Biochemist: What is the starting design, and how does it sit?

The target, a Blastocystis DsbA-family thioredoxin domain protein: METARQPLKVDVYFDYSCPWCYIGFKRYHEAIARYGKTVELAQHPYFIDMGIDPNGEDYYAYNKRRWGSDAWVAGMKQSGEKDGALFRNWKVWPNTLNAHRLLAYARSVHFPRTTELIDRLFSLTYEEGENISSIDVLTRVANELGLEGAEGVLRSTQFIEQVVDEDEYAKRDLEIEGVPFFIVNDKYYLEGANHPAAFVSVFRLLDRDEA

The starting minibinder: MKNSKLIKLKILKARLRKGKNRFTLEILVEDDDGNEFYIYGIIEAENEEELKRSIKKILKLIQ

The two are predicted to dock like this:
């Protein structure tokens, strides 16, 4: 007879304008499927570049400005192909303030489809060439997923201070220097878009430690 | 016996790092399939003796 246990808790710090976060979520979801038990996921904002133009920046212009070129991109895309993280139409480096505010709102009303919201915004950015800096784009996605009241929130100042403070806490207090960043049961963390085996190993170490 | 799977990880390297509010035990491991990855153990210790106990516990659990 098995005793019921509390599900493992994972806190992920991520940004929508981080292509490795897109890959990392795919790998995390694969790890969950392999693990086969319920894991509770909490998603937290992180800004990889607070200086991105509020309307987003052209893909080529941003890569030139920030990295000198886009030469690094081919290897990154190749790495994510086996995970289904397809970069078939990446046109914009988005400013992600409003996307993170949308997620904060969704969480505040206990919206049940937050993972689907995040996945949709990644695919819009990397697969469909859309600009998630845009309140109009974000509002459309919210409506498609049944998240009521999103446009009013996004056109207000709500959640701006909250998401900026959460990012600051992640950087200053948790000393997170790169994303995606996964904390498991407040006991272990994994950096980056790790192999699913890494997640499964940590999950099973925690199962073993429960004794 | 409890219904749990045995975890077999080979520790290749371990390093302690001191952060602002806590310690991190950085552990490079290899699994049975030959995948190499870091696991980072979070340690909140107020003195050296508590720190040593926490390090030992984590390393023992992984093996």
């Amino acid at each position: 007879m098995e005793t019921a246990r509390q599900p493992l808790k994972v806190d992920v710090y991520f940004d929508y304008s981080c292509p490795w976060c897109y890959i990392g979520f795919k790998r995390y979801h694969e790890a969950i499927a392999r693990y086969g038990k319920t894991v509770e996921l909490a998603q937290h904002p992180y800004f990889i570049d607070m200086g991105i133009d509020p309307n987003g920046e052209d893909y080529y212009a941003y890569n030139k400005r920030r990295w000198g070129s886009d030469a690094w991109v081919a290897g990154m895309k190749q790495s994510g192909e086996k995970d289904g993280a397809l970069f078939r139409n990446w046109k914009v480096w988005p400013n992600t303030l409003n996307a993170h505010r949308l997620l904060a709102y969704a969480r505040s009303v206990h919206f049940p489809r937050t993972t689907e919201l995040i996945d949709r915004l990644f695919s819009l950015t990397y697969e469909e060439g859309e600009n998630i800096s845009s309140i109009d784009v974000l509002t459309r996605v919210a409506n498609e997923l049944g998240l009521e009241g999103a446009e009013g929130v996004l056109r207000s100042t709500q959640f701006i201070e909250q998401v900026v403070d959460e990012d600051e806490y992640a950087k200053r207090d948790l000393e997170i220097e790169g994303v995606p960043f996964f904390i498991v049961n407040d006991k272990y963390y994994l950096e980056g878009a790790n192999h699913p085996a890494a997640f499964v190993s940590v999950f099973r170490l925690l199962d073993r430690d429960e004794a | 016996m409890k219904n749990s799977k045995l975890i077999k990880l080979k520790i290749l390297k371990a390093r302690l790092r001191k952060g602002k509010n806590r310690f991190t035990l950085e552990i490079l491991v290899e699994d049975d399939d030959g995948n190499e990855f870091y696991i980072y153990g979070i340690i909140e210790a107020e003195n050296e003796e508590e720190l040593k106990r926490s390090i030992k516990k984590i390393l023992k659990l992984i093996q």

Structural biologist: The binder has 63 residues, so higher numbers belong to the target. Its third strand pairs with a target strand, Tyr40 and Ile42 making backbone hydrogen bonds to Tyr189 and Lys187. Phe37, Ile39 and Leu61 lie against the target helix spanning Ala197 to Asp209, while Lys20 forms a salt bridge with Asp173. All structures and binding effects here are computed, not measured.

Biochemist: What does L9R/F37Y/I58K do?

Structural biologist: Leu9 touches Ser201, Phe37 covers Ala197, Ala198 and Ser201, and Ile58 grazes Tyr188. The variant is predicted to weaken binding. Arg9 and Tyr37 hydrogen-bond to Ser201, and Lys58 to the Lys187 backbone, but Arg9 sits near Arg208, where repulsion may outweigh those gains.

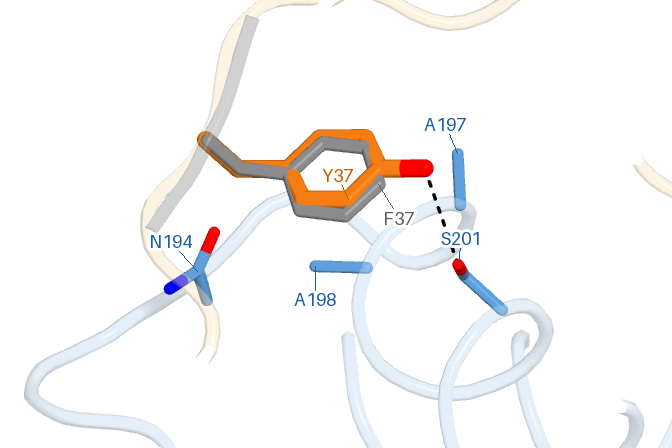
F37Y beside Ala197, Ala198 and Ser201, with the old side chain gray, the new orange and target residues blue. Only one of the repeated predictions is pictured each time, with dashes for its possible hydrogen bonds; the discussion ignores those that don't recur across predictions.

Biochemist: And K2E/L9W/R17F?

Structural biologist: Lys2 has no steady partner, Leu9 meets Ser201, and Arg17 hydrogen-bonds to Tyr189. The calculation strongly disfavors this variant. The binder shifts, Phe17 settles against Asp173, Leu174 and Glu175, and Trp9 finds no lasting contact. The new rings may not fit the original arrangement.

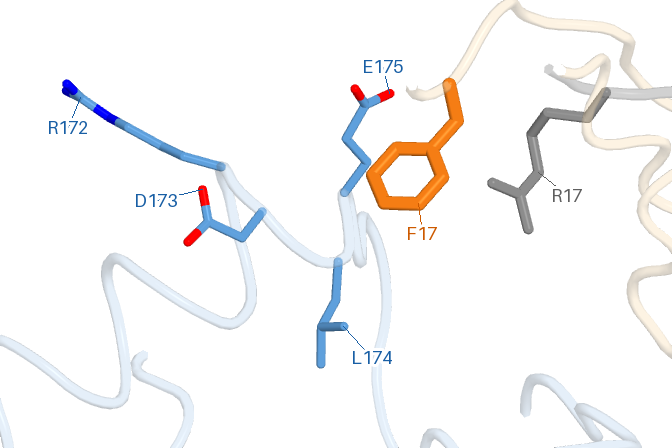
R17F near Asp173, Leu174 and Glu175, with the two binders overlaid.

Biochemist: What about K13P/N21D/L61H?

Structural biologist: Lys13 lacks a stable contact, Asn21 brushes Asp173, and Leu61 rests on Leu205, Arg208 and Asp209. Binding is predicted to weaken greatly, and no reliable pose emerges. Proline may disrupt the first strand, or Asp21 may repel Asp173.

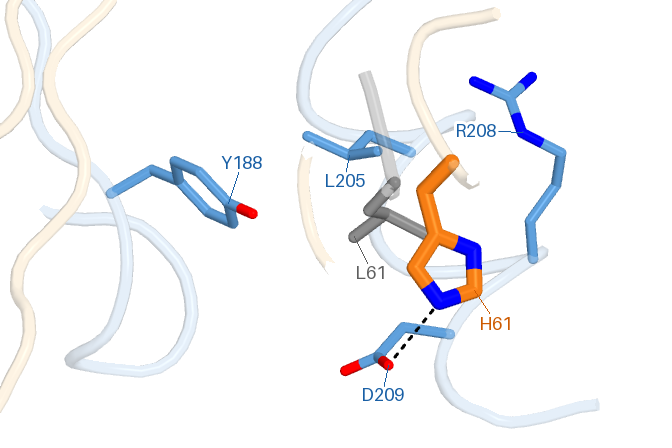
L61H beside Tyr188, Leu205, Arg208 and Asp209.

Biochemist: How does L9Q/G19R/R22V fare?

Structural biologist: Leu9 lies on Ser201, while Gly19 and Arg22 skim Glu175 and Leu174. Predicted binding is about unchanged, so the start remains the working design. Gln9 hydrogen-bonds to Ser201 and Arg19 replaces Arg17 as Tyr189's partner, apparently an even trade.

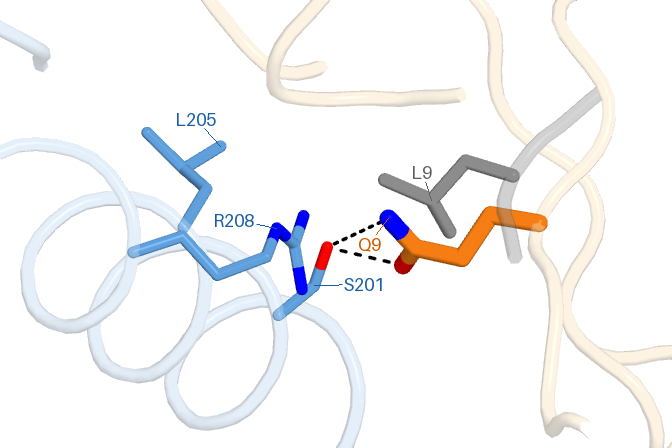
L9Q near Ser201, Leu205 and Arg208.

Biochemist: What happens with I7V/R15K/L61H?

Structural biologist: Ile7 and Leu61 both touch Leu205, with Ile7 also on Arg204; Arg15 has no regular partner. The calculation is essentially indifferent. Val7 adds contacts with Ser201 and Arg208, and His61 hydrogen-bonds to Tyr188. Histidine can fit here, so the earlier loss probably involved K13P or N21D.

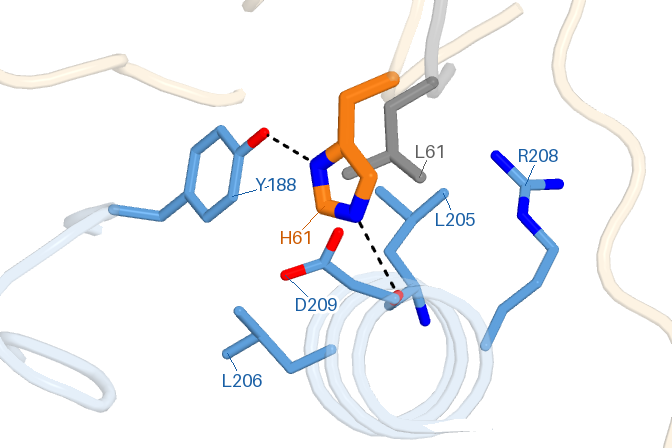
L61H among Tyr188, Leu205, Leu206, Arg208 and Asp209.

Biochemist: And L9F/D31E/I39F?

Structural biologist: Leu9 contacts Ser201, Asp31 just reaches Ala197, and Ile39 nestles against Tyr188 and Val202. This is heavily disfavored, with no dependable modeled complex. A ring at 39 may crowd the space between the target's strand and helix.

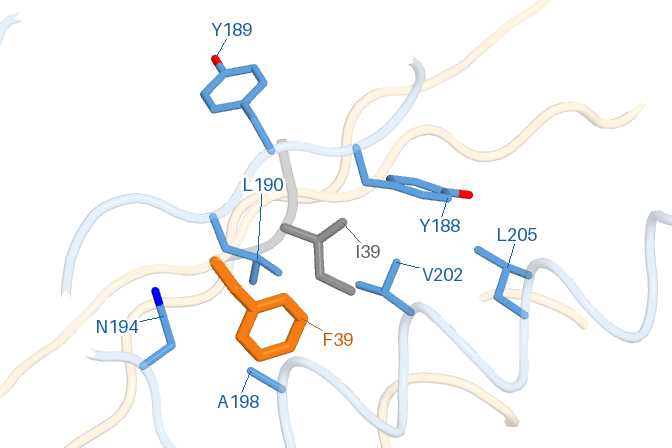
I39F near Tyr188, Ala198 and Val202.

Biochemist: What of I7L/K20A/F37L?

Structural biologist: Ile7 leans on Arg204 and Leu205, Lys20 pairs with Asp173, and Phe37 covers the two alanines. The variant is predicted to weaken binding sharply, and its placement is uncertain. Losing both a salt bridge and a flat ring could explain that.

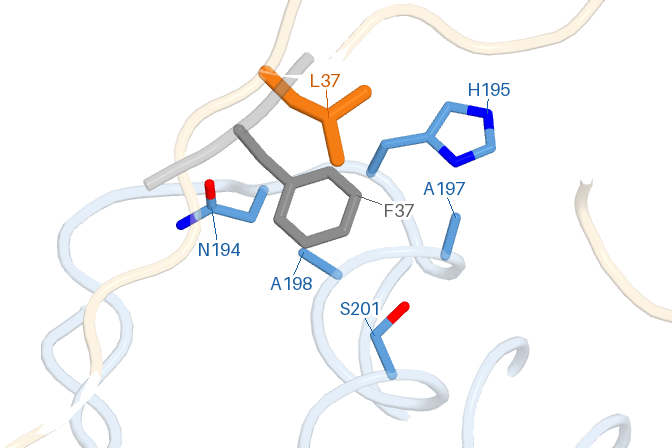
F37L beside Ala197, Ala198 and Ser201.

Biochemist: How about T24D/N35Q/F37D?

Structural biologist: Thr24 rests on Tyr189, Asn35 on His195, and Phe37 on the alanine patch. The calculation strongly disfavors it and cannot settle on a pose. Aspartates are costly to shield from water, so they probably suit neither Tyr189's ring nor the alanines.

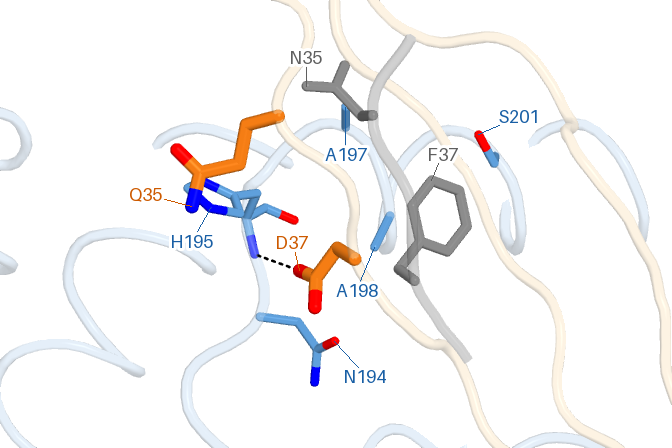
F37D and N35Q near His195, Ala197, Ala198 and Ser201.

Biochemist: What does Y40F/K57E/L61I give?

Structural biologist: Tyr40 hydrogen-bonds to Glu191, Lys57 grazes Asp209, and Leu61 sits on Leu205, Arg208 and Asp209. Binding is predicted to weaken. Phe40 keeps the strand pairing but lacks the hydroxyl for Glu191, and Ile61 leaves Leu205. Either loss could matter.

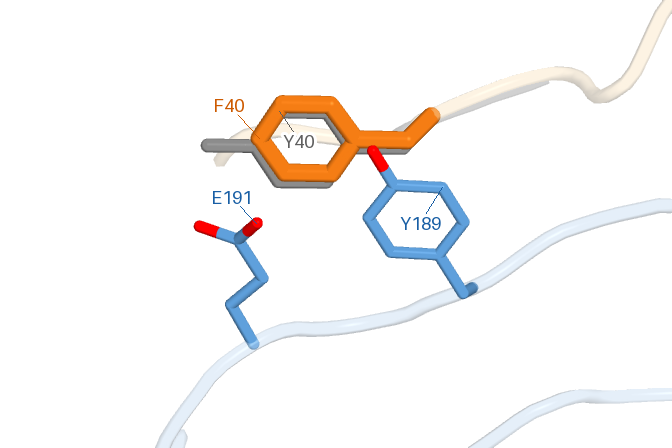
Y40F beside Tyr189 and Glu191.

Biochemist: And K2I/G41V/Q63W?

Structural biologist: Lys2 holds no steady contact, Gly41 lies lightly against Lys187 and Tyr188, and Gln63 brushes Arg208. The variant is strongly disfavored, without a trustworthy pose. Position 41 falls between the two strand-pairing residues, where valine may find no room.

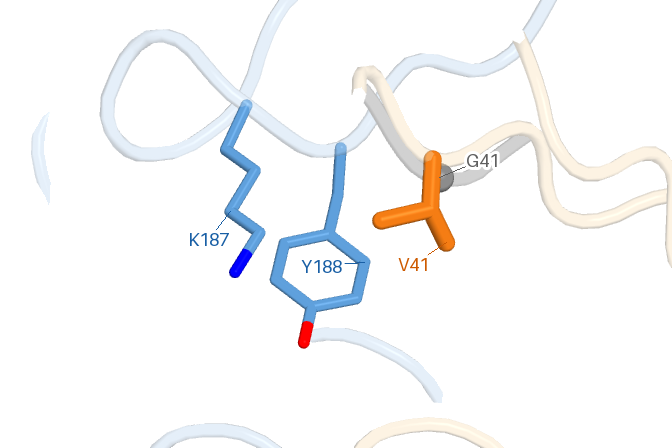
G41V next to Lys187 and Tyr188.

Biochemist: What about K2P/K20Y/F37E?

Structural biologist: Lys2 is unengaged, Lys20 contacts Asp173 and Glu175, and Phe37 lies over the alanines. Predicted binding weakens drastically, leaving the pose unresolved. Plausibly, an acidic patch loses its positive partner while a nonpolar one is offered a charge.

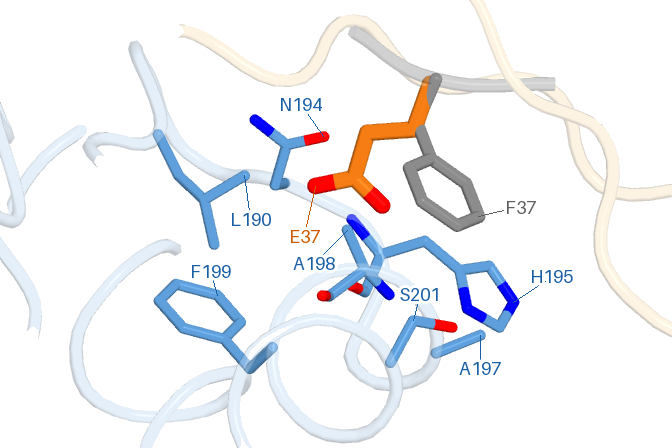
F37E overlaid on the working design's pose, near Ala197, Ala198 and Ser201.

Biochemist: How does L9K/I39T/I42L do?

Structural biologist: Leu9 meets Ser201, Ile39 meets Tyr188 and Val202, and Ile42 spans Lys187 to Tyr189. The calculation disfavors it by a wide margin and finds no convincing placement. Threonine offers less nonpolar surface, and leucine suits strands less than isoleucine, so the pairing may loosen.

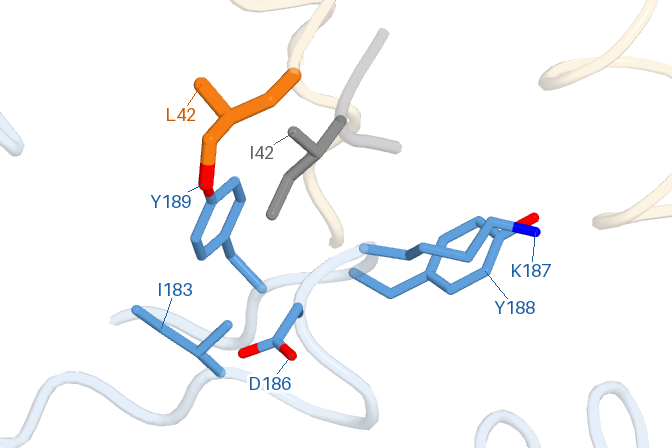
I42L beside Lys187, Tyr188 and Tyr189.

Biochemist: And R17L/D31M/I42W?

Structural biologist: Arg17 bonds to Tyr189, Asp31 skims Ala197, and Ile42 pairs with Lys187. This is predicted to weaken binding greatly. Trp42 reaches Ile183 and Asp186 and Met31 touches Ala197, but Leu17 disengages and the binder shifts, pulling Ile7 and Leu9 off the helix. Tryptophan's bulk may be responsible.

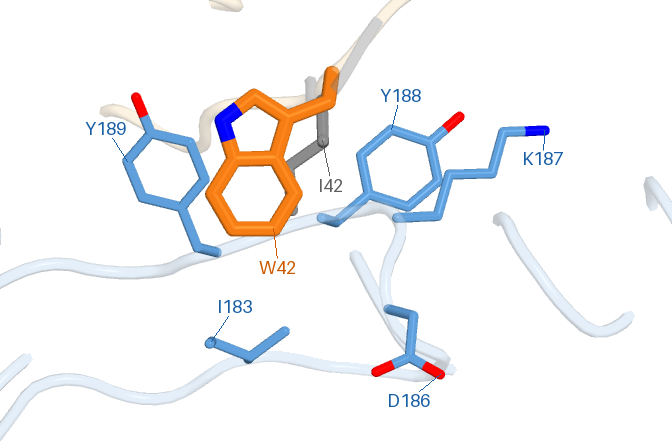
I42W among Ile183, Asp186, Lys187 and Tyr189.

Biochemist: What happens with T24S/L61F/I62V?

Structural biologist: Thr24 rests on Tyr189, and Leu61 and Ile62 share Leu205. The calculation favors this variant, which becomes the working design. Ser24 hydrogen-bonds to Tyr189, and Phe61 spreads across Tyr188, Leu205, Leu206 and Asp209 as Val62 recedes. The ring probably fills this largely hydrophobic corner better, though no change is tested alone.

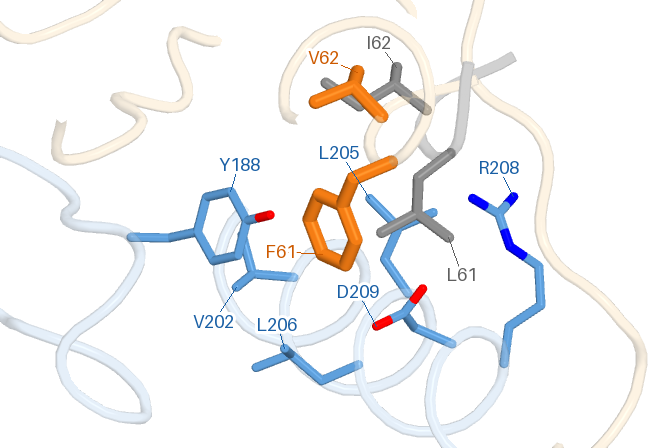
L61F and I62V near Tyr188, Leu205, Leu206 and Asp209.

Biochemist: What of D31A/F37M/Y40F?

Structural biologist: Asp31 grazes Ala197, Phe37 covers the alanines and Ser201, and Tyr40 lies on Tyr189 and Glu191. Binding is predicted to weaken severely, with no credible pose. Flexible methionine may be a poor substitute for a flat ring, although Y40F also appeared in an earlier disfavored variant.

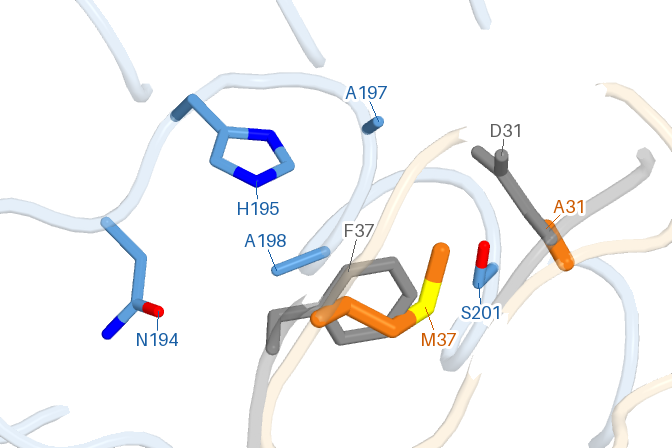
F37M and D31A overlaid on the working design's pose, near Ala197, Ala198 and Ser201.

Biochemist: How about L6D/G19M/R22F?

Structural biologist: In the working design, Leu6 touches Arg208, Gly19 skims Glu175, and Arg22 hydrogen-bonds to the Leu174 backbone. The variant is predicted to strengthen binding, and all three changes carry forward. Met19 lies along Glu175, Phe22 rests on Leu174, and Lys20 regains its salt bridge with Asp173. Asp6 has no steady partner, so a better-seated loop at 19–22 is the likelier cause.

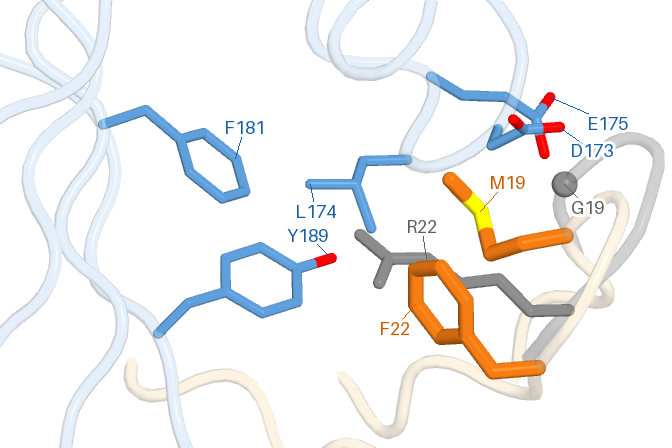
R22F and G19M beside Asp173, Leu174 and Glu175.

Biochemist: And I7V/N35Y/R53E?

Structural biologist: Ile7 touches Arg204, Asn35 brushes His195 and Ala197, and Arg53 makes no lasting contact. Predicted binding is about the same, so the working design stays. Val7 adds Ser201 and Leu205, and Tyr35 engages His195, but Phe37 loses Ala197, perhaps canceling the gains.

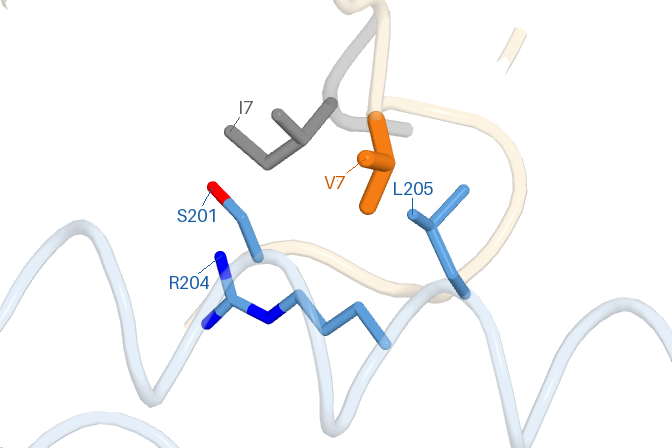
I7V near Ser201, Arg204 and Leu205.

Biochemist: Which design comes out best overall?

Structural biologist: The one carrying L6D/G19M/R22F/T24S/L61F/I62V. It is favored over the start, and its interface is modeled with confidence.

Its sequence: MKNSKDIKLKILKARLRKMKNFFSLEILVEDDDGNEFYIYGIIEAENEEELKRSIKKILKFVQ

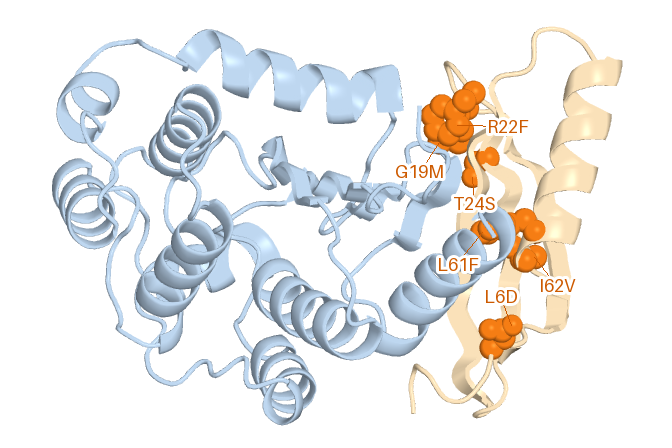
The whole final complex, with the target pale blue, the binder pale orange and side chains that differ from the start as orange spheres.

Biochemist: So what does this target want from a binder?

Structural biologist: The changes came in groups, so individual preferences are inferences. The predictions favor a strand paired with Lys187 and Tyr189, keeping Ile39, Tyr40, Gly41 and Ile42, with a small hydroxyl side chain at 24 reaching Tyr189. Along the target helix, they favor phenylalanine at 37 over the alanines and at 61 against Tyr188, Leu205 and Leu206. Near Asp173, Leu174 and Glu175, they favor Lys20 accompanied by nonpolar side chains at 19 and 22.

Position 7 tolerates valine, and position 9 glutamine. Avoid positive charge or large rings at 9, extra bulk at 39, 41 or 42, and replacing Lys20 or Phe37: every variant that does so is predicted to weaken binding.